The target is tRNA-specific adenosine deaminase, possibly a single domain of it.

Target sequence: MKEKKQLKYDIAYLRIASEWSKLSYCKRKQVGAIIVRDRMIISDGYNGTPTGFENCCEDEEGLTKWFVLHAEANAISKVARSTQTCENATLYITLSPCKECSKLIHQSGIKRVVFQYGYRDTTGLEFLEKAGVVVNQIEDLG

Starting nanobody, numbered sequentially along the chain: QVQLQESGGGLVQAGGSLRLSCAASGNSYRINAMGWYRQAPGKEREFVAAIYTGDSTDYADSVKGRFTISRDNAKNTVYLQMNSLKPEDTAVYYCASSPSEYWGQGTQVTVSS

Modelled complex:
Amino acid sequence: MKEKKQLKYDIAYLRIASEWSKLSYCKRKQVGAIIVRDRMIISDGYNGTPTGFENCCEDEEGLTKWFVLHAEANAISKVARSTQTCENATLYITLSPCKECSKLIHQSGIKRVVFQYGYRDTTGLEFLEKAGVVVNQIEDLG
Amino acid sequence: QVQLQESGGGLVQAGGSLRLSCAASGNSYRINAMGWYRQAPGKEREFVAAIYTGDSTDYADSVKGRFTISRDNAKNTVYLQMNSLKPEDTAVYYCASSPSEYWGQGTQVTVSS
């Protein structure tokens, strides 16, 4: 009973993260993220440049600029500027987090990550699993 | 929903081998990380082995070199191959999702002298 209800919500939140990914103006990847705590969406993000910078993620050679933020980093940063907390939250993200973002996810107090598509490099996911973060994947959202 | 069912336990003489299986059902989620834990009478549950996304593994020091965790993603099953068993390995063995969100009911392993 609880798990069937949880799955319906997880699918819904991943669909919202997918819609958020469509807002990304980055050319290489469009990633969306939603942070949920106590069944409330407390943050959102997509990959892009920081506030105050041009909406262009790639340099002249087509490489991602070093200061472009990943969707999960943007979502966590919004919480850091608010009265909310990531403690015991769930992160929903359309693409599995990289190793660099995985450190931030764990350190922010997020306890569960639900992702749709995986990278071939699983280092970030393995770090989260070893750190005690629940990691679930739902490939088919229906 | 995810349900975990252990099998393969039993009675074996010291130096023998057993292979435990943990079948996961309710495949709406892909379960990427799984582990084995054990609890002997009068002791706290302890970590035995884990297999993570990408198939990296961890083992408790007491079982390194003797136990091997593996999985078959097609069967949605995780295995614990236990070789060179000792009486100290006697315990109820549990499989669990990482970290411990879902647990099986346990299977008894008894190693006689």

All structures and effects on binding below came from a predictive model's assessment of the interface, and none was measured.

The first variant paired T53→S in the binder's CDR2 with E101→F in CDR3. T53 had packed against target T122 and L125 and hydrogen-bonded to E129, while E101 only grazed target V134 and N136. The pair ranked level with the starting design, which remained the baseline. S53 kept the E129 bonds but lost T122, and F101 settled against V134. The retained hydroxyl may have mattered more than threonine's methyl.

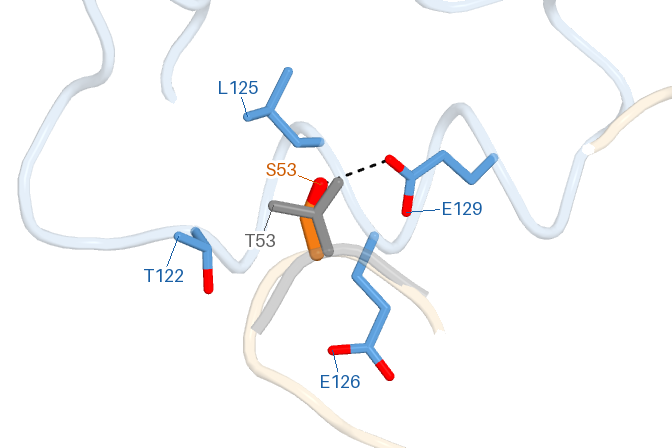
T53→S near target T122, L125, E126 and E129, with the old side chain gray, the new one orange and target residues blue. In every panel, a dashed line is a polar contact in that particular model; only those that persist from model to model count as bonds in the text.

Y52→Q replaced a CDR2 ring that lay against E129 and K130 on a target helix. Predicted binding was far weaker. The model could not place the variant reliably, perhaps because glutamine offers no broad face to cover the aliphatic stems of those charged residues.

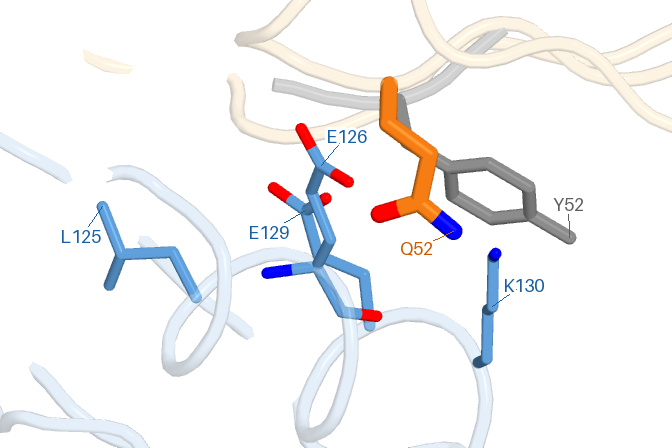
Y52→Q overlaid on the baseline pose, near target E126, E129 and K130.

Y52→K put a positive charge at the same site, beside target E129 and K130. The calculation strongly disfavored it, and the binding mode was uncertain. A possible salt bridge to the glutamate apparently could not substitute for the ring.

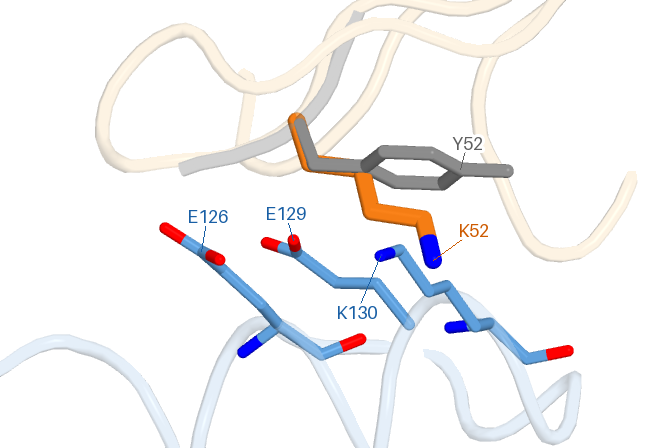
Y52→K overlaid on the baseline pose, near target E126, E129 and K130.

N32→S shortened a CDR1 residue that brushed target F115, E129 and Q137. The ranking hardly moved, and the baseline stayed. Serine only skimmed E129, suggesting that the position contributed little at this stage.

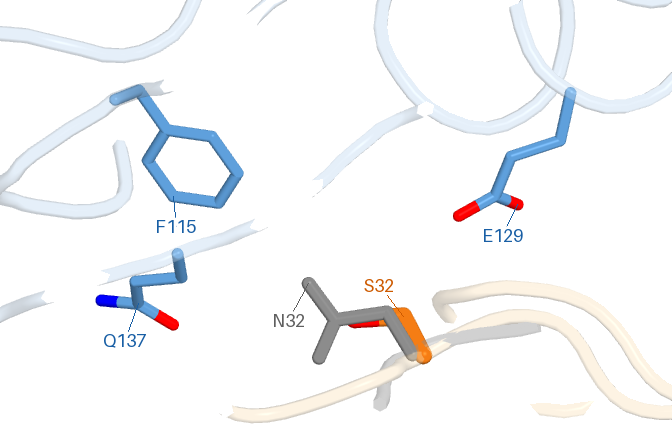
N32→S near target F115, E129 and Q137.

T53→R, at the threonine bonded to target E129, came with P99→M, at a CDR3 proline resting on target G132, V133 and V134. This variant ranked far worse. No dependable pose emerged. Either long side chain could have crowded its site.

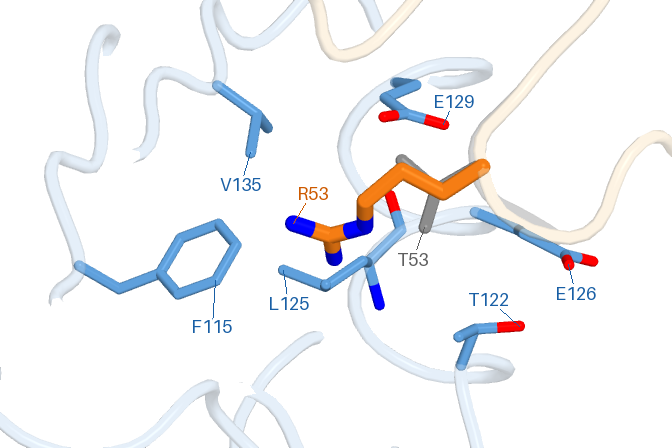
T53→R overlaid on the baseline pose, near target T122, L125, E126 and E129.

Y29→L and N32→D were tried together in CDR1. Y29 had packed on target L7, D10, N136 and I138 and hydrogen-bonded to D10, whereas N32 made only glancing contacts. The result was expected to be a much weaker binder, and its placement was unresolved. Losing tyrosine's ring and hydroxyl was a plausible cause, but so was adding an acid near target E129.

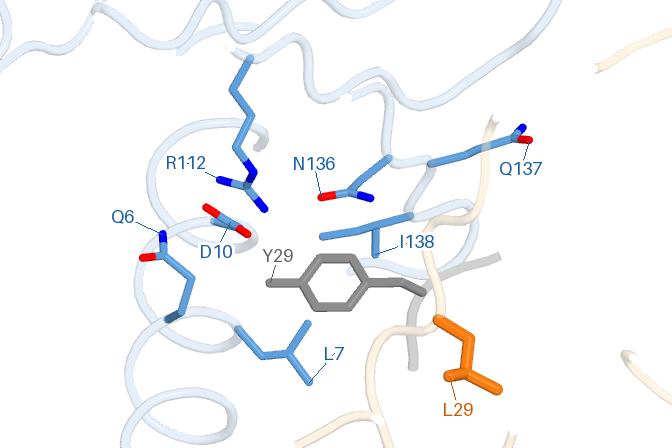
Y29→L overlaid on the baseline pose, near target L7, D10, N136 and I138.

T53→I removed the hydroxyl beside target E129, and S98→G trimmed a CDR3 residue lightly touching target E129 and V133 to V135. Together they were expected to hurt. With the pose in doubt, a lost hydrogen bond could not be distinguished from a floppier loop as the cause.

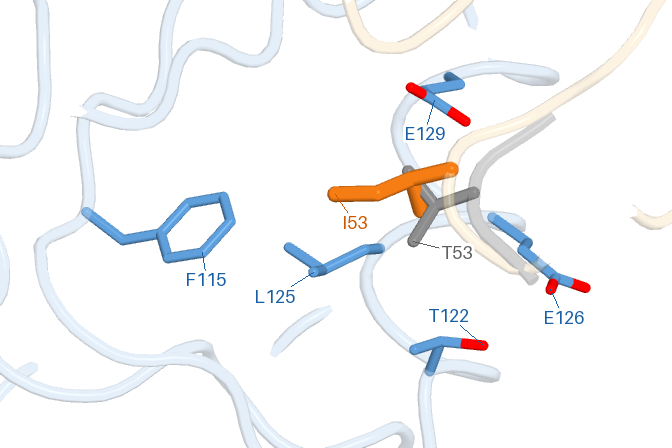
T53→I near target T122, L125, E126 and E129.

Y102→W enlarged the CDR3 ring that packed on E3 in the target's N-terminal helix. It ranked better and became the baseline. Tryptophan itself only grazed E3 and N136, but binder N32 gained a hydrogen bond to target Q137, and binder E101 gained one to N136. The benefit may have come indirectly, through the seating of the loops.

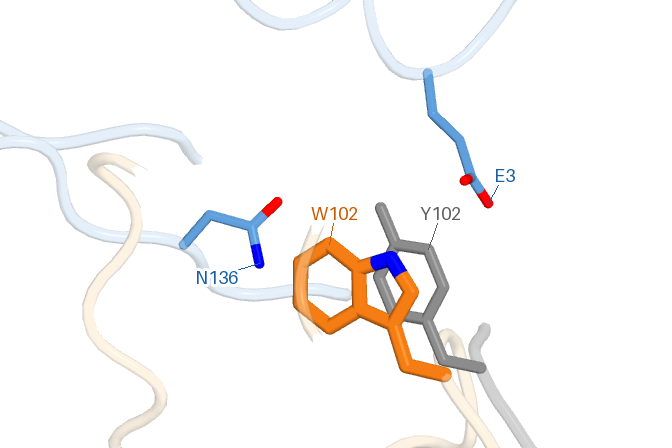
Y102→W near target E3 and N136.

On the W102 baseline, T53→I was combined with P99→L, changing the residues that contacted target T122, L125 and E129 and the G132 to V134 stretch. Predicted binding was weaker. I53 kept the backbone bond to E129 but lost the side-chain bond, and L99 left the proline's patch, only brushing E129. The recently gained bonds to Q137 and N136 also vanished. Either swap could have shifted the binder.

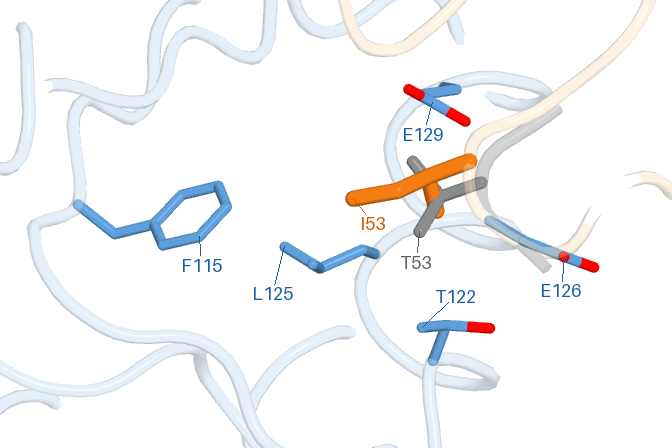
T53→I near target F115, T122, L125 and E129.

P99→T alone replaced the proline lying on target G132, V133 and V134. The calculation favored it, and it was carried forward. Threonine packed only on V134, and binder N27 lost touch with target L7, so the contacts did not explain the gain. A compact residue without proline's backbone constraint may have suited the loop.

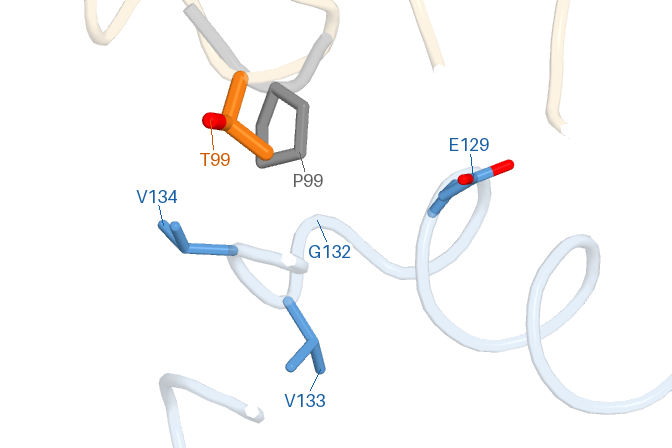
P99→T near target G132, V133 and V134.

Y29→K and Y52→N removed two binder rings, one from the target patch around L7, D10 and I138, the other from E129 and K130. The variant ranked far worse and could not be docked with confidence. Given the earlier single swaps at 52, losing that ring might have been enough, leaving the effect of K29 unknown.

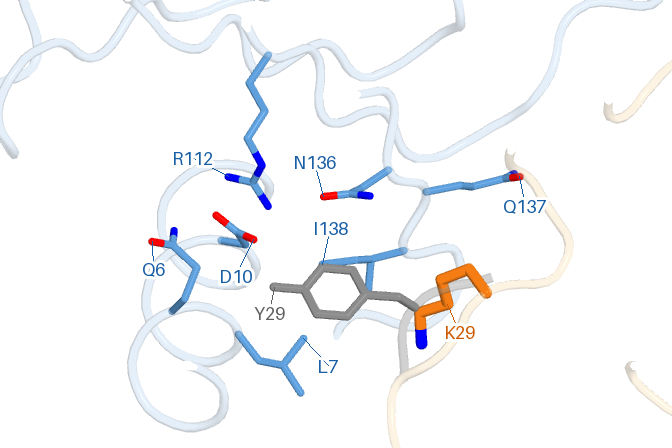
Y29→K overlaid on the baseline pose, near target L7, D10, N136 and I138.

R30→K changed a CDR1 residue that packed on target Q137, paired backbones with it and formed a salt bridge with E139. Predicted binding was essentially unchanged, so arginine stayed. Lysine reproduced all of these interactions, suggesting that either long, positive side chain could serve.

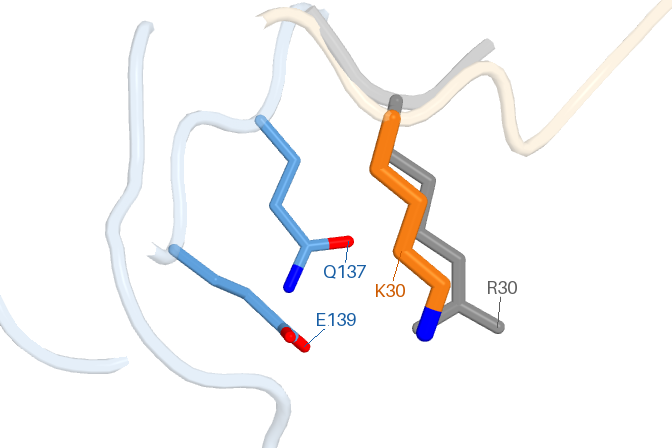
R30→K near target Q137 and E139.

S98→Q and T99→A changed neighbors in CDR3, the serine just touching target E129 and the threonine packing on V134. The pair was expected to help, and both swaps entered the baseline. Q98 packed on E129 and hydrogen-bonded to the target backbone at E129, V133 and V135. A99 kept the V134 contact, and binder E101 joined it there. Glutamine's amide, long enough to reach exposed backbone, was a likely contributor, although neither swap was tested alone.

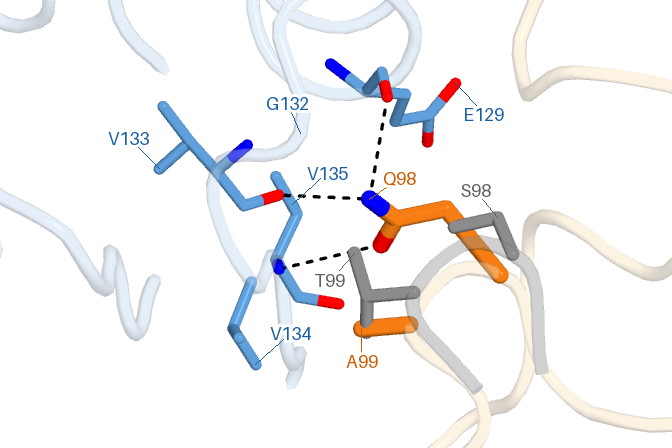
S98→Q and T99→A near target E129, V133, V134 and V135.

D55→Y put a ring at a CDR2 position that had no persistent target contact. The calculation disfavored it. Y55 made a backbone hydrogen bond to target E126, but binder N32, T53 and A99 lost their contacts with Q137, L125 and V134, respectively. Accommodating the bulk may have tilted the binder away from the target strand.

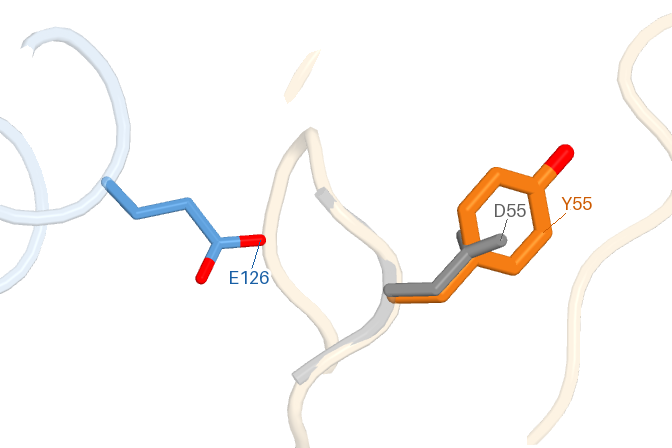
D55→Y near target E126.

E101→D shortened the CDR3 side chain that now packed on target V134 and hydrogen-bonded to N136. Predicted binding became much weaker. Aspartate held neither contact, and binder V2, N32 and A99 lost their hold on target E3, Q137 and V134, respectively. The charge was unchanged, so reach was the likely problem.

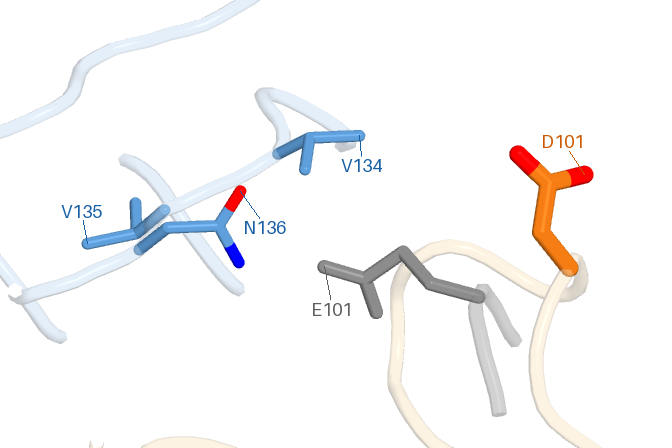
E101→D near target V134, V135 and N136.

Y29→D replaced the tyrosine bonded to target D10, and E101→L replaced the glutamate bonded to target N136. This was expected to be a far weaker binder, with no trustworthy pose. D29 would have set one acid against another, and leucine could not make the N136 bond. Their separate costs were unknown.

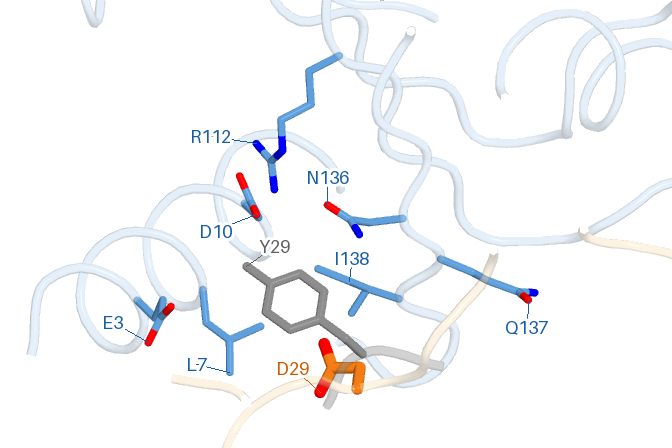
Y29→D overlaid on the baseline pose, near target L7, D10, N136 and I138.

D55→G in CDR2 was paired with S100→R in CDR3, both at positions without lasting target contacts. The variant ranked better and replaced the baseline. G55 and binder S56 made backbone hydrogen bonds to target E126, and binder Y52 packed against it, while R100 found no stable partner. Removing an acid without adding bulk may have let CDR2 approach E126, though a longer-range effect of arginine's charge was also possible.

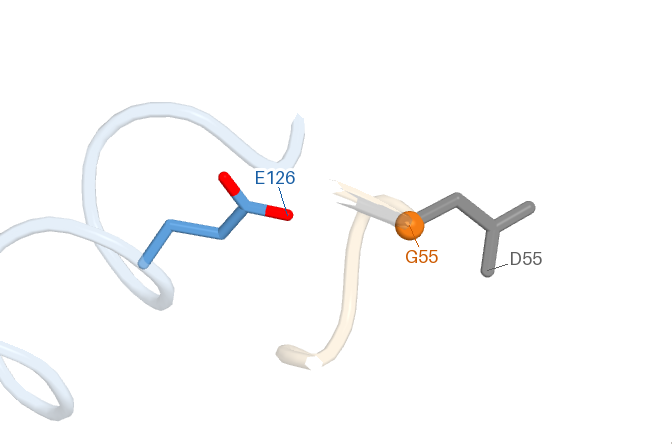
D55→G near target E126.

That variant was the best overall. It carried D55→G, S98→Q, P99→A, S100→R and Y102→W, ranked far better than the start and had a confidently predicted interface, in which W102 packed on and hydrogen-bonded to target E3.

Final sequence: QVQLQESGGGLVQAGGSLRLSCAASGNSYRINAMGWYRQAPGKEREFVAAIYTGGSTDYADSVKGRFTISRDNAKNTVYLQMNSLKPEDTAVYYCASQAREWWGQGTQVTVSS

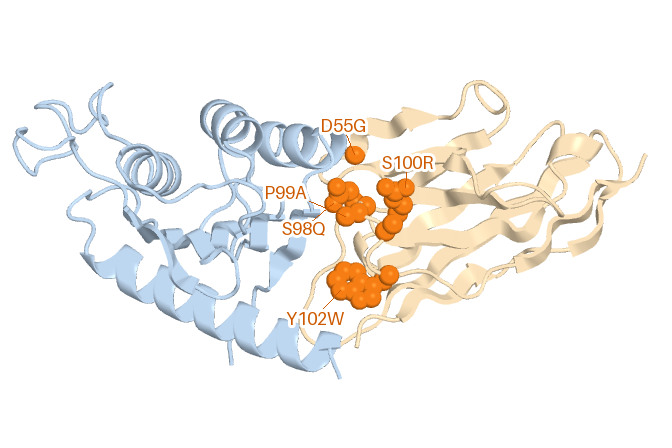
The final complex, with the target pale blue, the binder pale orange and side chains that differ from the start as orange spheres.

The predictions favored a binder spanning the target's E126 to K130 helix, its V134 to I138 strand and its N-terminal helix. Against the first helix, they favored an aromatic ring at binder 52, a small hydroxyl residue at 53 and glycine at 55, the last tested only alongside R100. Along the strand, the preferred design had glutamine at 98 reaching the target backbone, a compact residue at 99 on V134, and glutamate at 101 long enough to meet N136. N32 bonded to Q137, and either arginine or lysine at 30 paired with E139. At the N-terminal helix, tryptophan at 102 was preferred beside E3, and Y29 bridged L7 and D10 to the strand.

The clearest swaps to avoid, by these predictions, were glutamine or lysine at 52, tyrosine at 55 and aspartate at 101. Every variant that lost Y29, or put a larger side chain at 53 or a long one at 99, was also disfavored, but those warnings rested on paired swaps.